Tuning a minibinder against a Pseudomonas glutathione S-transferase

The starting design is a 63-residue minibinder that lays a strand and a helix against a glutathione S-transferase family protein from Pseudomonas. All structures and binding effects here are computed rather than measured, so they may be mistaken.

Target sequence: MALNPAGKVPTLVDHTSTPPLVINQSNAIIQFADAKAPGRLAPAHSGPKRDRVLDRYFFFVTDVIGPSHAAFFLRQAGLIDAATVIDQRVIEQLVYAERFLTGDFMAGDQFSMADISAFTIAASIHDRLDWAVLSRLSRWFDAIEARPAVQRGLKAFQNH

Starting binder: MIKTKEFEVEDDDGNTLRVTVEYDEDRPPDPPGFTKVTFDPDSPDFDPEILAVLVGLVPTRRR

Co-folded model of the target and the binder:
């Protein structure tokens, strides 16, 4: 498909399959990682806690990240006013997510893939958020950023 | 002109993930300009949190 959005389709190649499995959707790659390491990115077993993780994960994917990509392409097409409307809604949805932080993580008491999707979009638009009035989100962001795996990811792209 | 860059990310257990980036050198390499990013873990045991973070960062680097 010549419509790789942004010209960046993360692809994973899994050589444990014969022939090797190729996964081209970022969200499918994250689900693949979850399936390979039960308990690490979401509760291992079906149930309300896992349902909550998926609920919050897809909130960020569909209501924040997706619209943010659409705004990017509108801006590339010179449709600045339309892109700005969508960008404002993206900010509003991320601000709404402060309600999820009754504890330390986006989907409950434990780190999950929901925190990953939330962190990456929040980091992407970091300079557009009024962190001074977002105490829960600010505390959460600093905690997620401090995780060793997150630091590895951030430094990998900074150094290359 | 399309260029290719490759690097590795190592987890705490010594597993590696090979990352291949294609970019258009006539566009800024960070983050606009990437045309393809490929992840190739050396092991099914490569840290899933690191992998998920790297994967999640790719779409947002076009901002």
């Amino acid at each position: 498909m010549a419509l790789n959005p942004a010209g960046k389709v993360p692809t994973l190649v899994d050589h444990t399959s014969t022939p090797p499995l190729v996964i081209n959707q970022s969200n499918a790659i994250i689900q693949f990682a979850d399936a390979k390491a039960p308990g690490r990115l979401a509760p291992a077993h079906s149930g309300p806690k896992r349902d909550r993780v998926l609920d919050r994960y897809f909130f960020f994917v569909t209501d924040v990240i997706g619209p943010s990509h659409a705004a990017f392409f509108l801006r590339q097409a010179g449709l600045i006013d339309a892109a700005t409307v969508i960008d404002q809604r993206v900010i509003e949805q991320l601000v709404y997510a402060e309600r999820f932080l009754t504890g330390d993580f986006m989907a409950g008491d434990q780190f999950s893939m929901a925190d990953i999707s939330a962190f990456t979009i929040a980091a992407s638009i970091h300079d557009r958020l009024d962190w001074a009035v977002l105490s829960r989100l600010s505390r959460w962001f600093d905690a997620i950023e401090a995780r060793p795996a997150v630091q590895r990811g951030l430094k990998a792209f900074q150094n290359h | 002109m399309i260029k290719t860059k490759e690097f590795e990310v190592e987890d705490d257990d010594g597993n590696t993930l090979r990352v291949t980036v294609e970019y258009d050198e006539d566009r800024p390499p960070d983050p606009p300009g990437f045309t393809k990013v490929t992840f190739d873990p050396d092991s099914p045991d490569f840290d899933p949190e690191i992998l998920a973070v790297l994967v999640g960062l790719v779409p947002t680097r076009r901002r």

The binder's third strand pairs with the target's strand through backbone hydrogen bonds to Thr11 and Val13. The binder's helix rests on a largely hydrophobic surface that includes target Ile30, Ile116 and Phe157, and binder Asp12, Asp47 and Glu49 form salt bridges with target Arg152, Arg40 and Arg147, respectively. Each candidate mutates the running best, initially this design, and is compared with it.

The first candidate changes arginine 63 to glutamine at the binder's tip, where the arginine hydrogen-bonds to target His69. The mutation is predicted to be neutral and is not kept. Gln63 finds no lasting partner, which suggests that the original bond contributes little.

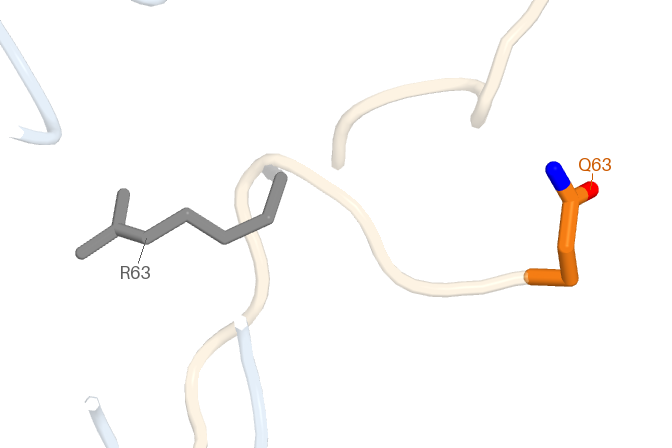
Arginine 63 to glutamine, with the old side chain gray and the new one orange; target residues, blue in these close-ups, are too distant to appear here. Only one of the repeated predictions is pictured each time, with dashes for its possible hydrogen bonds; the description keeps to bonds found in a majority of the models.

Next come aspartate 40 to threonine and arginine 61 to lysine. Asp40, on the third strand, hydrogen-bonds to target His15, while Arg61 in the tail grazes target Lys8. The ranking hardly moves, and neither is kept. Thr40 loses the hydrogen bond and Lys61 has no consistent contact, so both original interactions seem dispensable.

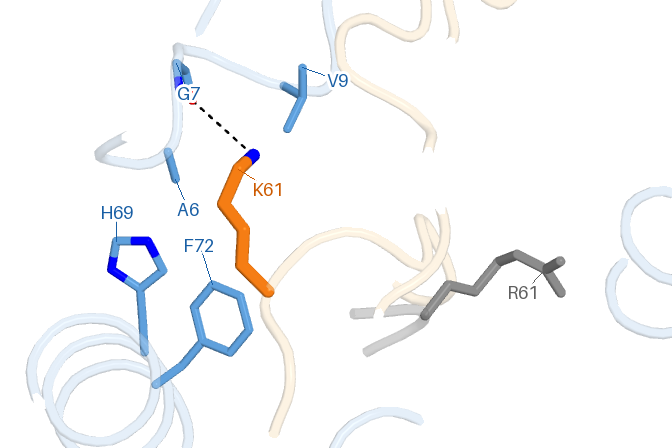
Arginine 61 to lysine, with target Ala6, Gly7, Val9, His69 and Phe72.

Lysine 5 to phenylalanine is paired with proline 48 to phenylalanine. Lys5, on the first strand, lies against target His160, and Pro48, early in the helix, meets target Ala33, Ala37, Arg40 and Leu41. This candidate ranks far worse and is dropped. The complex cannot be modelled reliably, leaving no contacts to show which mutation is responsible.

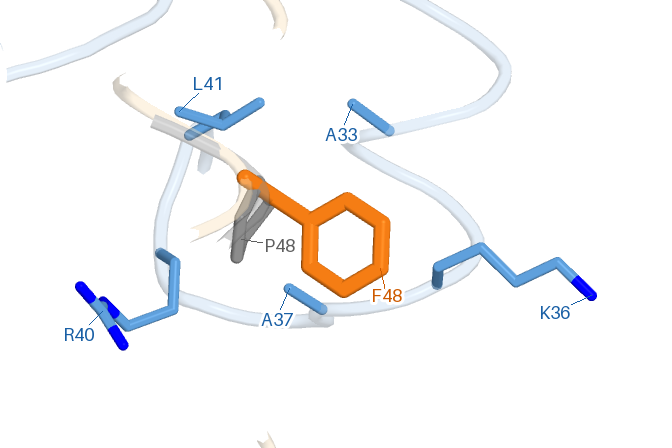
Proline 48 to phenylalanine, with target Ala33, Lys36, Ala37, Arg40 and Leu41.

Two helix mutations follow, glycine 56 to leucine and threonine 60 to asparagine. Gly56 only brushes target Thr120, and Thr60 has no regular partner. Predicted binding is stronger, making this the running best. Leu56 nestles among target Ile30, Ile116, Ser117 and Thr120. Asn60 contacts target Ile65 and Ile121 and hydrogen-bonds to His69, Thr120 and, through its backbone, Ser124. The pair probably fills an underused surface with suitable nonpolar and polar groups, though their separate contributions are unknown.

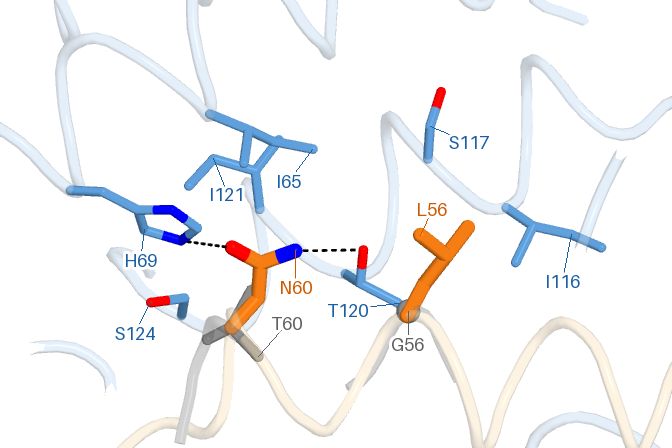
Glycine 56 to leucine and threonine 60 to asparagine, with target Ile65, His69, Ile116, Ser117, Thr120, Ile121 and Ser124.

Another candidate combines valine 9 to phenylalanine with arginine 61 to leucine. Val9, on the first strand, skims target Ala156, and Arg61 now leans on target Phe157. The pair is predicted to be strongly deleterious and is discarded. Phe9 reaches Ala156 and Leu61 keeps Phe157, but binder Phe7 loses Ala156, and binder Leu54 and Leu57 lose Phe157. The new side chains may disrupt the existing packing around this target helix.

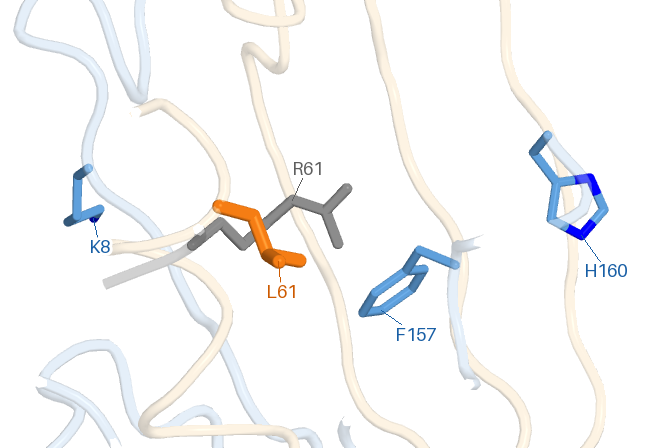
Arginine 61 to leucine, with target Lys8, Phe157 and His160.

Proline 41 to leucine alters the third strand, where the proline is in marginal contact with target Leu12 and Val13. It is predicted to stabilize the complex and joins the running best. Leu41 makes backbone hydrogen bonds with target Val13 and His15, and its side chain meets target Asp14 and Phe32. Proline lacks a backbone amide hydrogen and fits poorly in a sheet, so replacing it likely lets the strand pairing extend.

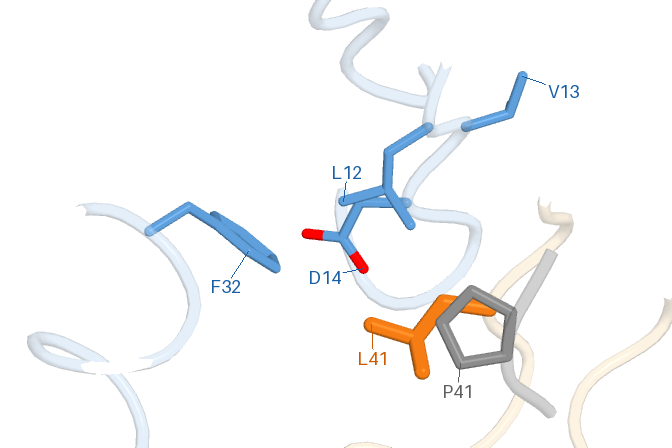
Proline 41 to leucine, with target Leu12, Val13, Asp14 and Phe32.

Proline 48 to tryptophan replaces a residue that now touches target Ala37, Arg40 and Leu41. Predicted binding is essentially unchanged, so proline stays. Trp48 spreads over target Phe32, Ala33, Lys36 and Ala37, apparently trading one patch for another. This tolerance of a large ring casts suspicion on position 5 in the earlier double phenylalanine candidate.

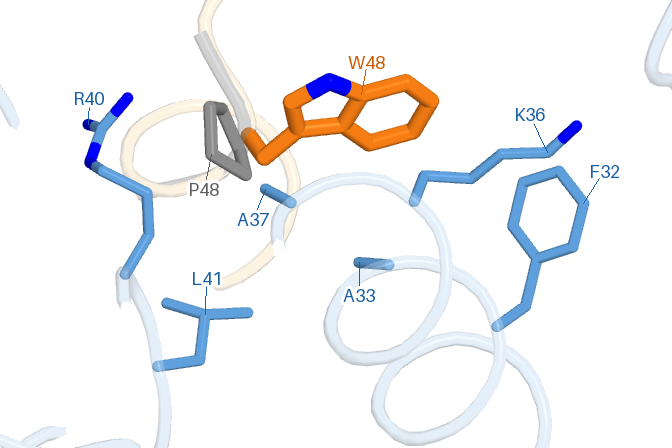
Proline 48 to tryptophan, with target Phe32, Ala33, Lys36, Ala37, Arg40 and Leu41.

Phenylalanine 7 to tyrosine comes with aspartate 12 to tyrosine. Phe7, on the first strand, rests against target Ala156 and His160, and Asp12, in a loop, pairs with target Arg152. The result is a predicted tie, and both are left behind. Tyr7 adds a hydrogen bond to the Ala156 backbone, while Tyr12 exchanges the salt bridge for packing and bonds to the backbone of target Pro148 and Ala149. These bonds may merely replace ones made with water.

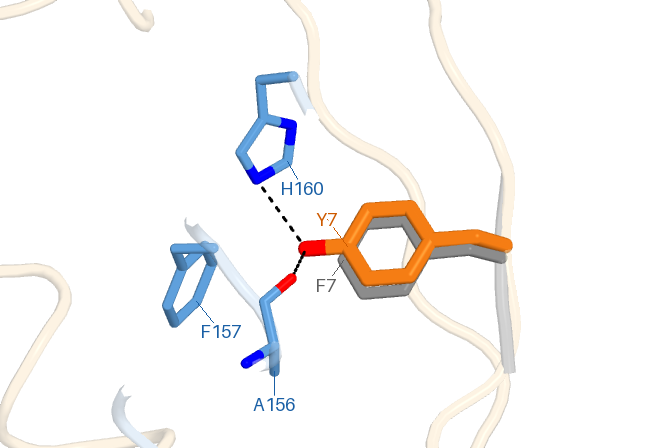
Phenylalanine 7 to tyrosine, with target Ala156, Phe157 and His160.

At the start of the helix, a candidate tries aspartate 47 to phenylalanine and proline 48 to leucine. Asp47 forms a salt bridge with target Arg40, which Pro48 also touches. It ranks level with the running best and is set aside. Phe47 lies along Arg40, and Leu48 meets target Ala33, Lys36 and Ala37, so packing may compensate for the lost charge pair.

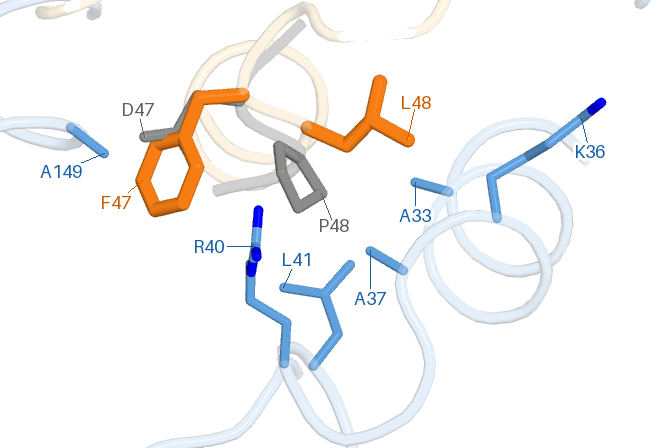
Aspartate 47 to phenylalanine and proline 48 to leucine, with target Ala33, Lys36, Ala37, Arg40, Leu41 and Ala149.

Aspartate 12 to glutamate is tested with arginine 63 to glutamine. Asp12 bridges to target Arg152, and Arg63 now sits against target Phe72. The effect is predicted to be neutral, and neither is adopted. Glu12 preserves the salt bridge despite its extra length, while Gln63 again has no settled partner.

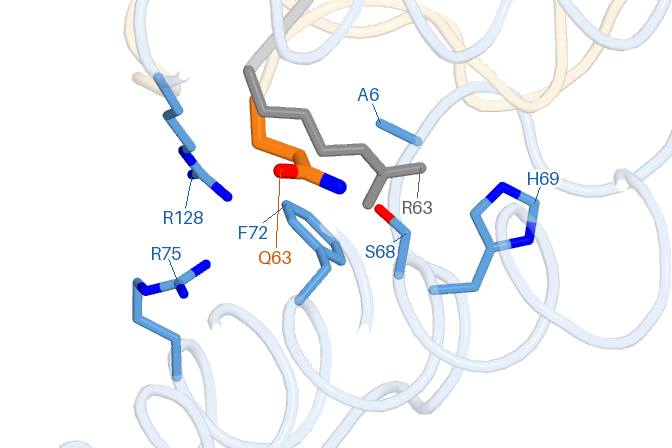
Arginine 63 to glutamine, with target Ala6, Ser68, His69, Phe72, Arg75 and Arg128.

The next pair is aspartate 40 to glutamate and leucine 56 to alanine. Asp40 bonds to target His15, and Leu56 contacts target Ile30, Ile116, Ser117 and Thr120. Predicted binding holds steady, so the running best stands. Glu40 keeps the bond, but Ala56 retains only Thr120. Leucine's bulk thus seems unnecessary, hinting that the earlier gain owes more to Asn60 or to replacing a flexible glycine in the helix.

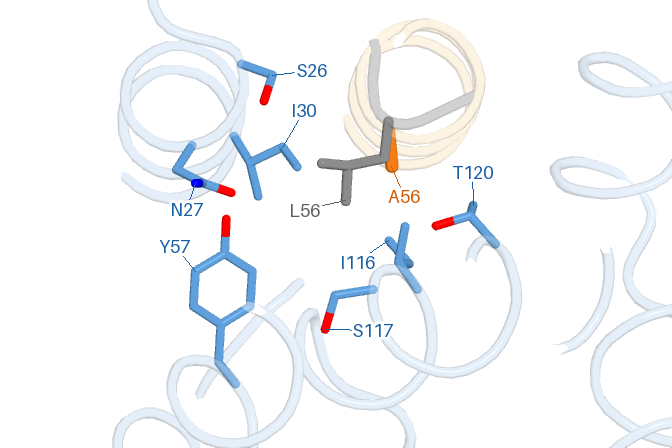
Leucine 56 to alanine, with target Ser26, Asn27, Ile30, Tyr57, Ile116, Ser117 and Thr120.

Threonine 35 to glutamine accompanies arginine 63 to threonine. Thr35, on the third strand, grazes target Lys8, and Arg63 touches target Phe72. This candidate ranks neither better nor worse and is not retained. Gln35 only brushes target Gly7 and Val9, and Thr63 makes no persistent contact, suggesting that both positions are peripheral.

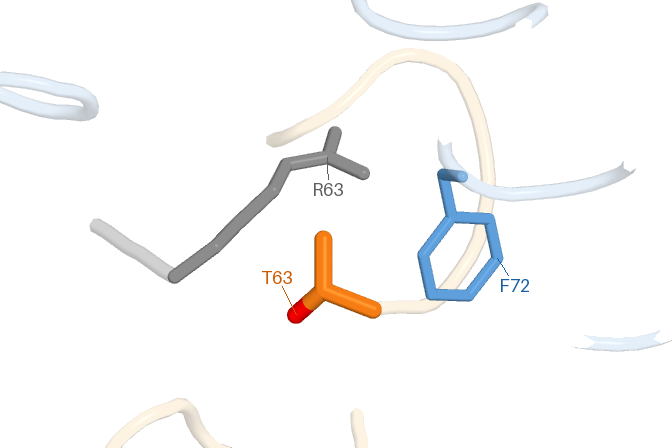
Arginine 63 to threonine, with target Phe72.

Phenylalanine 7 to methionine and aspartate 12 to alanine replace the ring beside target Ala156 and His160 and the acid paired with target Arg152. Together they are predicted to be neutral, and neither carries forward. Met7 and Ala12 keep only faint contact with the target, so the original interactions probably bear little load.

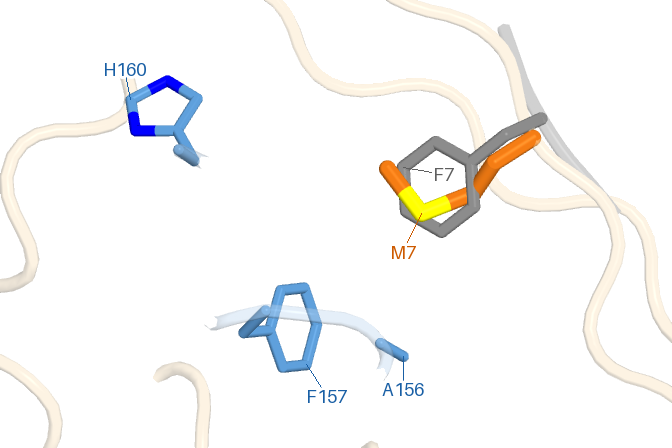
Phenylalanine 7 to methionine, with target Ala156, Phe157 and His160.

Proline 48 to arginine puts a charge where the proline meets target Ala37, Arg40 and Leu41. The ranking stays much the same, and proline remains. Arg48 lies along target Ala33, Lys36 and Ala37, presumably packing with its hydrocarbon stem while its charge stays in water.

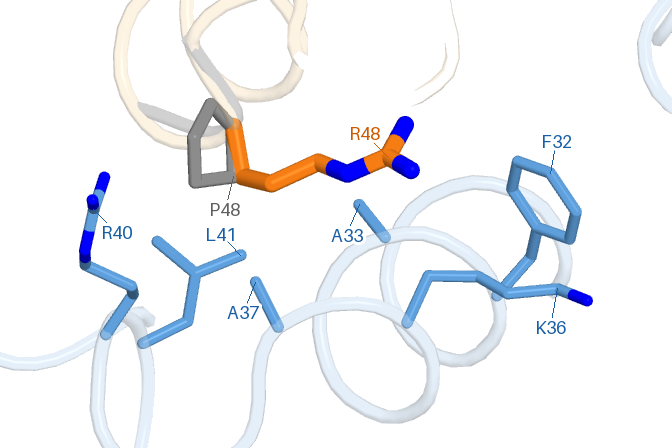
Proline 48 to arginine, with target Phe32, Ala33, Lys36, Ala37, Arg40 and Leu41.

Aspartate 40 to asparagine is combined with proline 48 to tyrosine, changing the partners of target His15 and of the patch around target Ala37. No appreciable change in binding is predicted, and both are passed over. Asn40 keeps the His15 bond without a charge, and Tyr48 covers target Ala33, Lys36 and Ala37. Both sites appear permissive.

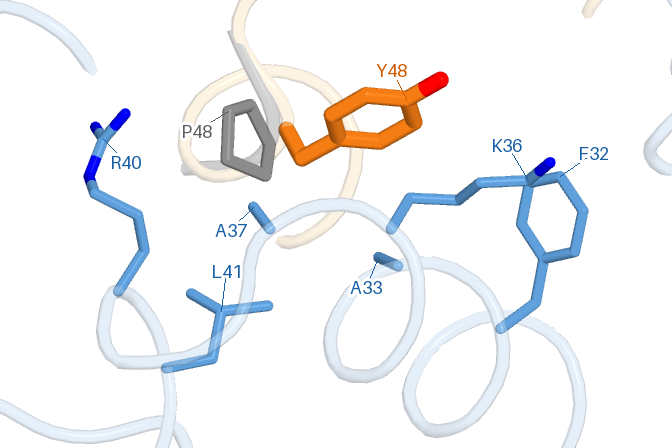
Proline 48 to tyrosine, with target Phe32, Ala33, Lys36, Ala37, Arg40 and Leu41.

Arginine 62 to histidine changes a tail residue that just reaches target Ser124. It is predicted to be neutral and is not kept. His62 skims target His69 instead, seemingly swapping one marginal contact for another.

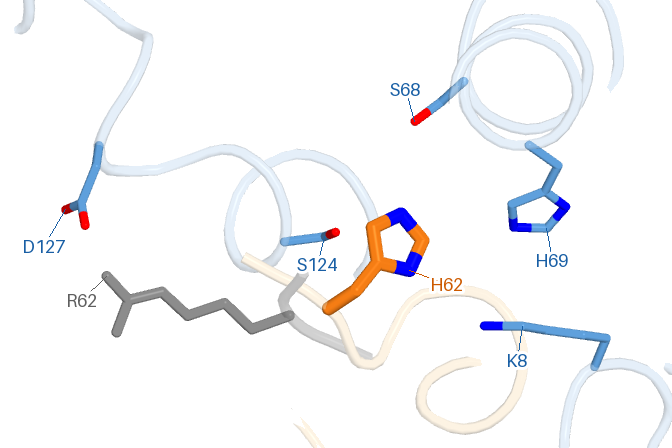
Arginine 62 to histidine, with target Lys8, Ser68, His69, Ser124 and Asp127.

On the third strand, aspartate 40 to isoleucine joins leucine 41 to arginine. Asp40 bonds to target His15, while Leu41 pairs with the target backbone and touches target Asp14 and Phe32. The candidate ranks alongside the running best without replacing it. Ile40 loses the hydrogen bond. Arg41 keeps leucine's contacts, adding a salt bridge to Asp14 and a hydrogen bond to target Thr16. This fits the idea that position 41 works mainly through its backbone.

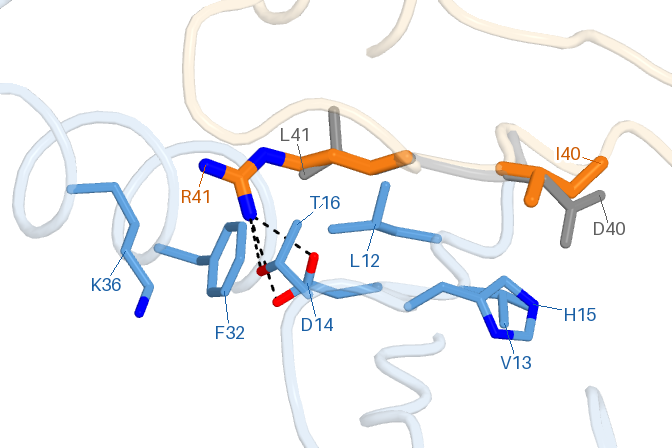
Aspartate 40 to isoleucine and leucine 41 to arginine, with target Leu12, Val13, Asp14, His15, Thr16, Phe32 and Lys36.

Valine 37 to leucine is tried with leucine 54 to asparagine. Val37 pairs with the backbone of target Thr11, and Leu54, in the helix, presses against target Gly153 and Phe157. Predicted binding is weaker, and the pair is rejected. Leu37 keeps its pairing and reaches Phe157, but Asn54 hardly engages the target, and binder Val55 and Leu57 lose target Ile30 and Thr120, respectively. A polar amide on this hydrophobic face is the likelier cause, although neither mutation is tested alone.

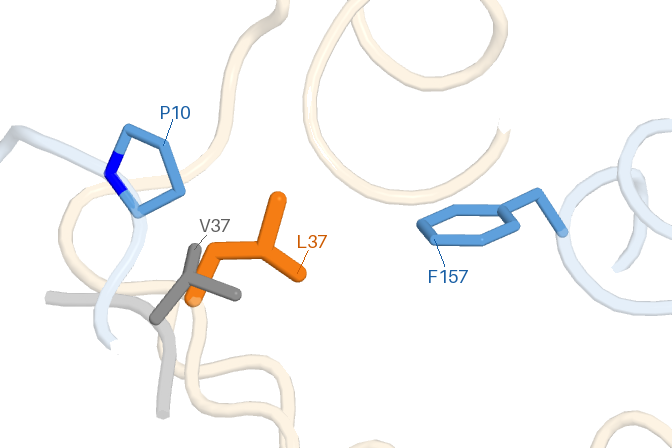
Valine 37 to leucine, with target Pro10 and Phe157.

Proline 48 to methionine and proline 59 to valine both alter the helix. Pro48 touches target Ala37, Arg40 and Leu41, and the backbone of Pro59 hydrogen-bonds to target His69. The pair is predicted to be beneficial and becomes the running best. Met48 lies on target Ala33, Lys36 and Ala37, while Val59 keeps the His69 bond and gains target Pro10. Binder Glu49 adds a salt bridge to target Arg40, though Asn60 loses its His69 bond. Since several other replacements at 48 are neutral, Val59 may matter more, perhaps by also relieving a proline's strain on the helix, but this is not isolated.

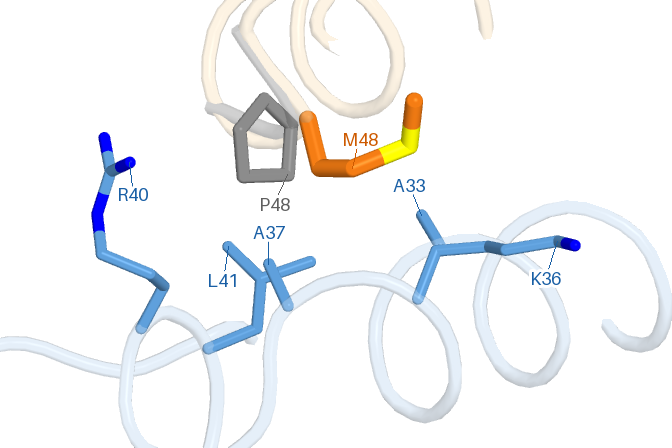
Proline 48 to methionine, with target Ala33, Lys36, Ala37, Arg40 and Leu41.

That candidate is the best overall. It carries Leu41, Met48, Leu56, Val59 and Asn60, ranks far better than the start, and has a confidently modelled interface.

Final binder: MIKTKEFEVEDDDGNTLRVTVEYDEDRPPDPPGFTKVTFDLDSPDFDMEILAVLVLLVVNRRR

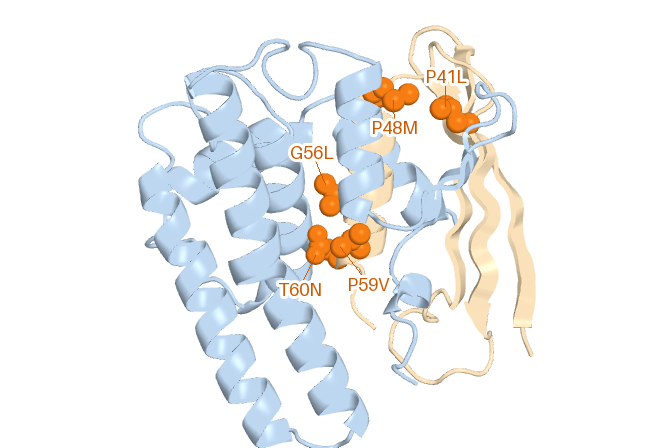
The final complex, with the target pale blue, the binder pale orange and the mutated side chains as orange spheres.

For this target, the predictions favor a binder strand whose positions 37, 39 and 41 pair with the backbone of target Thr11, Val13 and His15, with a residue such as leucine or arginine, rather than proline, at 41. They favor a helix with aliphatic side chains at 53, 54, 55, 57 and 58, facing target Pro10, Ile30, Ile116 and Phe157. Leucine or alanine serves at 56, and the best combination has valine at 59 and an asparagine at 60 that hydrogen-bonds to target Thr120.

Binder positions 7, 12, 40, 47, 48, 62 and 63 tolerate varied chemistry, and extra contacts there do not reliably improve predicted binding. The predictions argue against a polar residue at 54, phenylalanine at 5, and new hydrophobic side chains at 9 and 61 that may disturb the packing around target Ala156 and Phe157, with the caveat that each warning comes from a double mutation.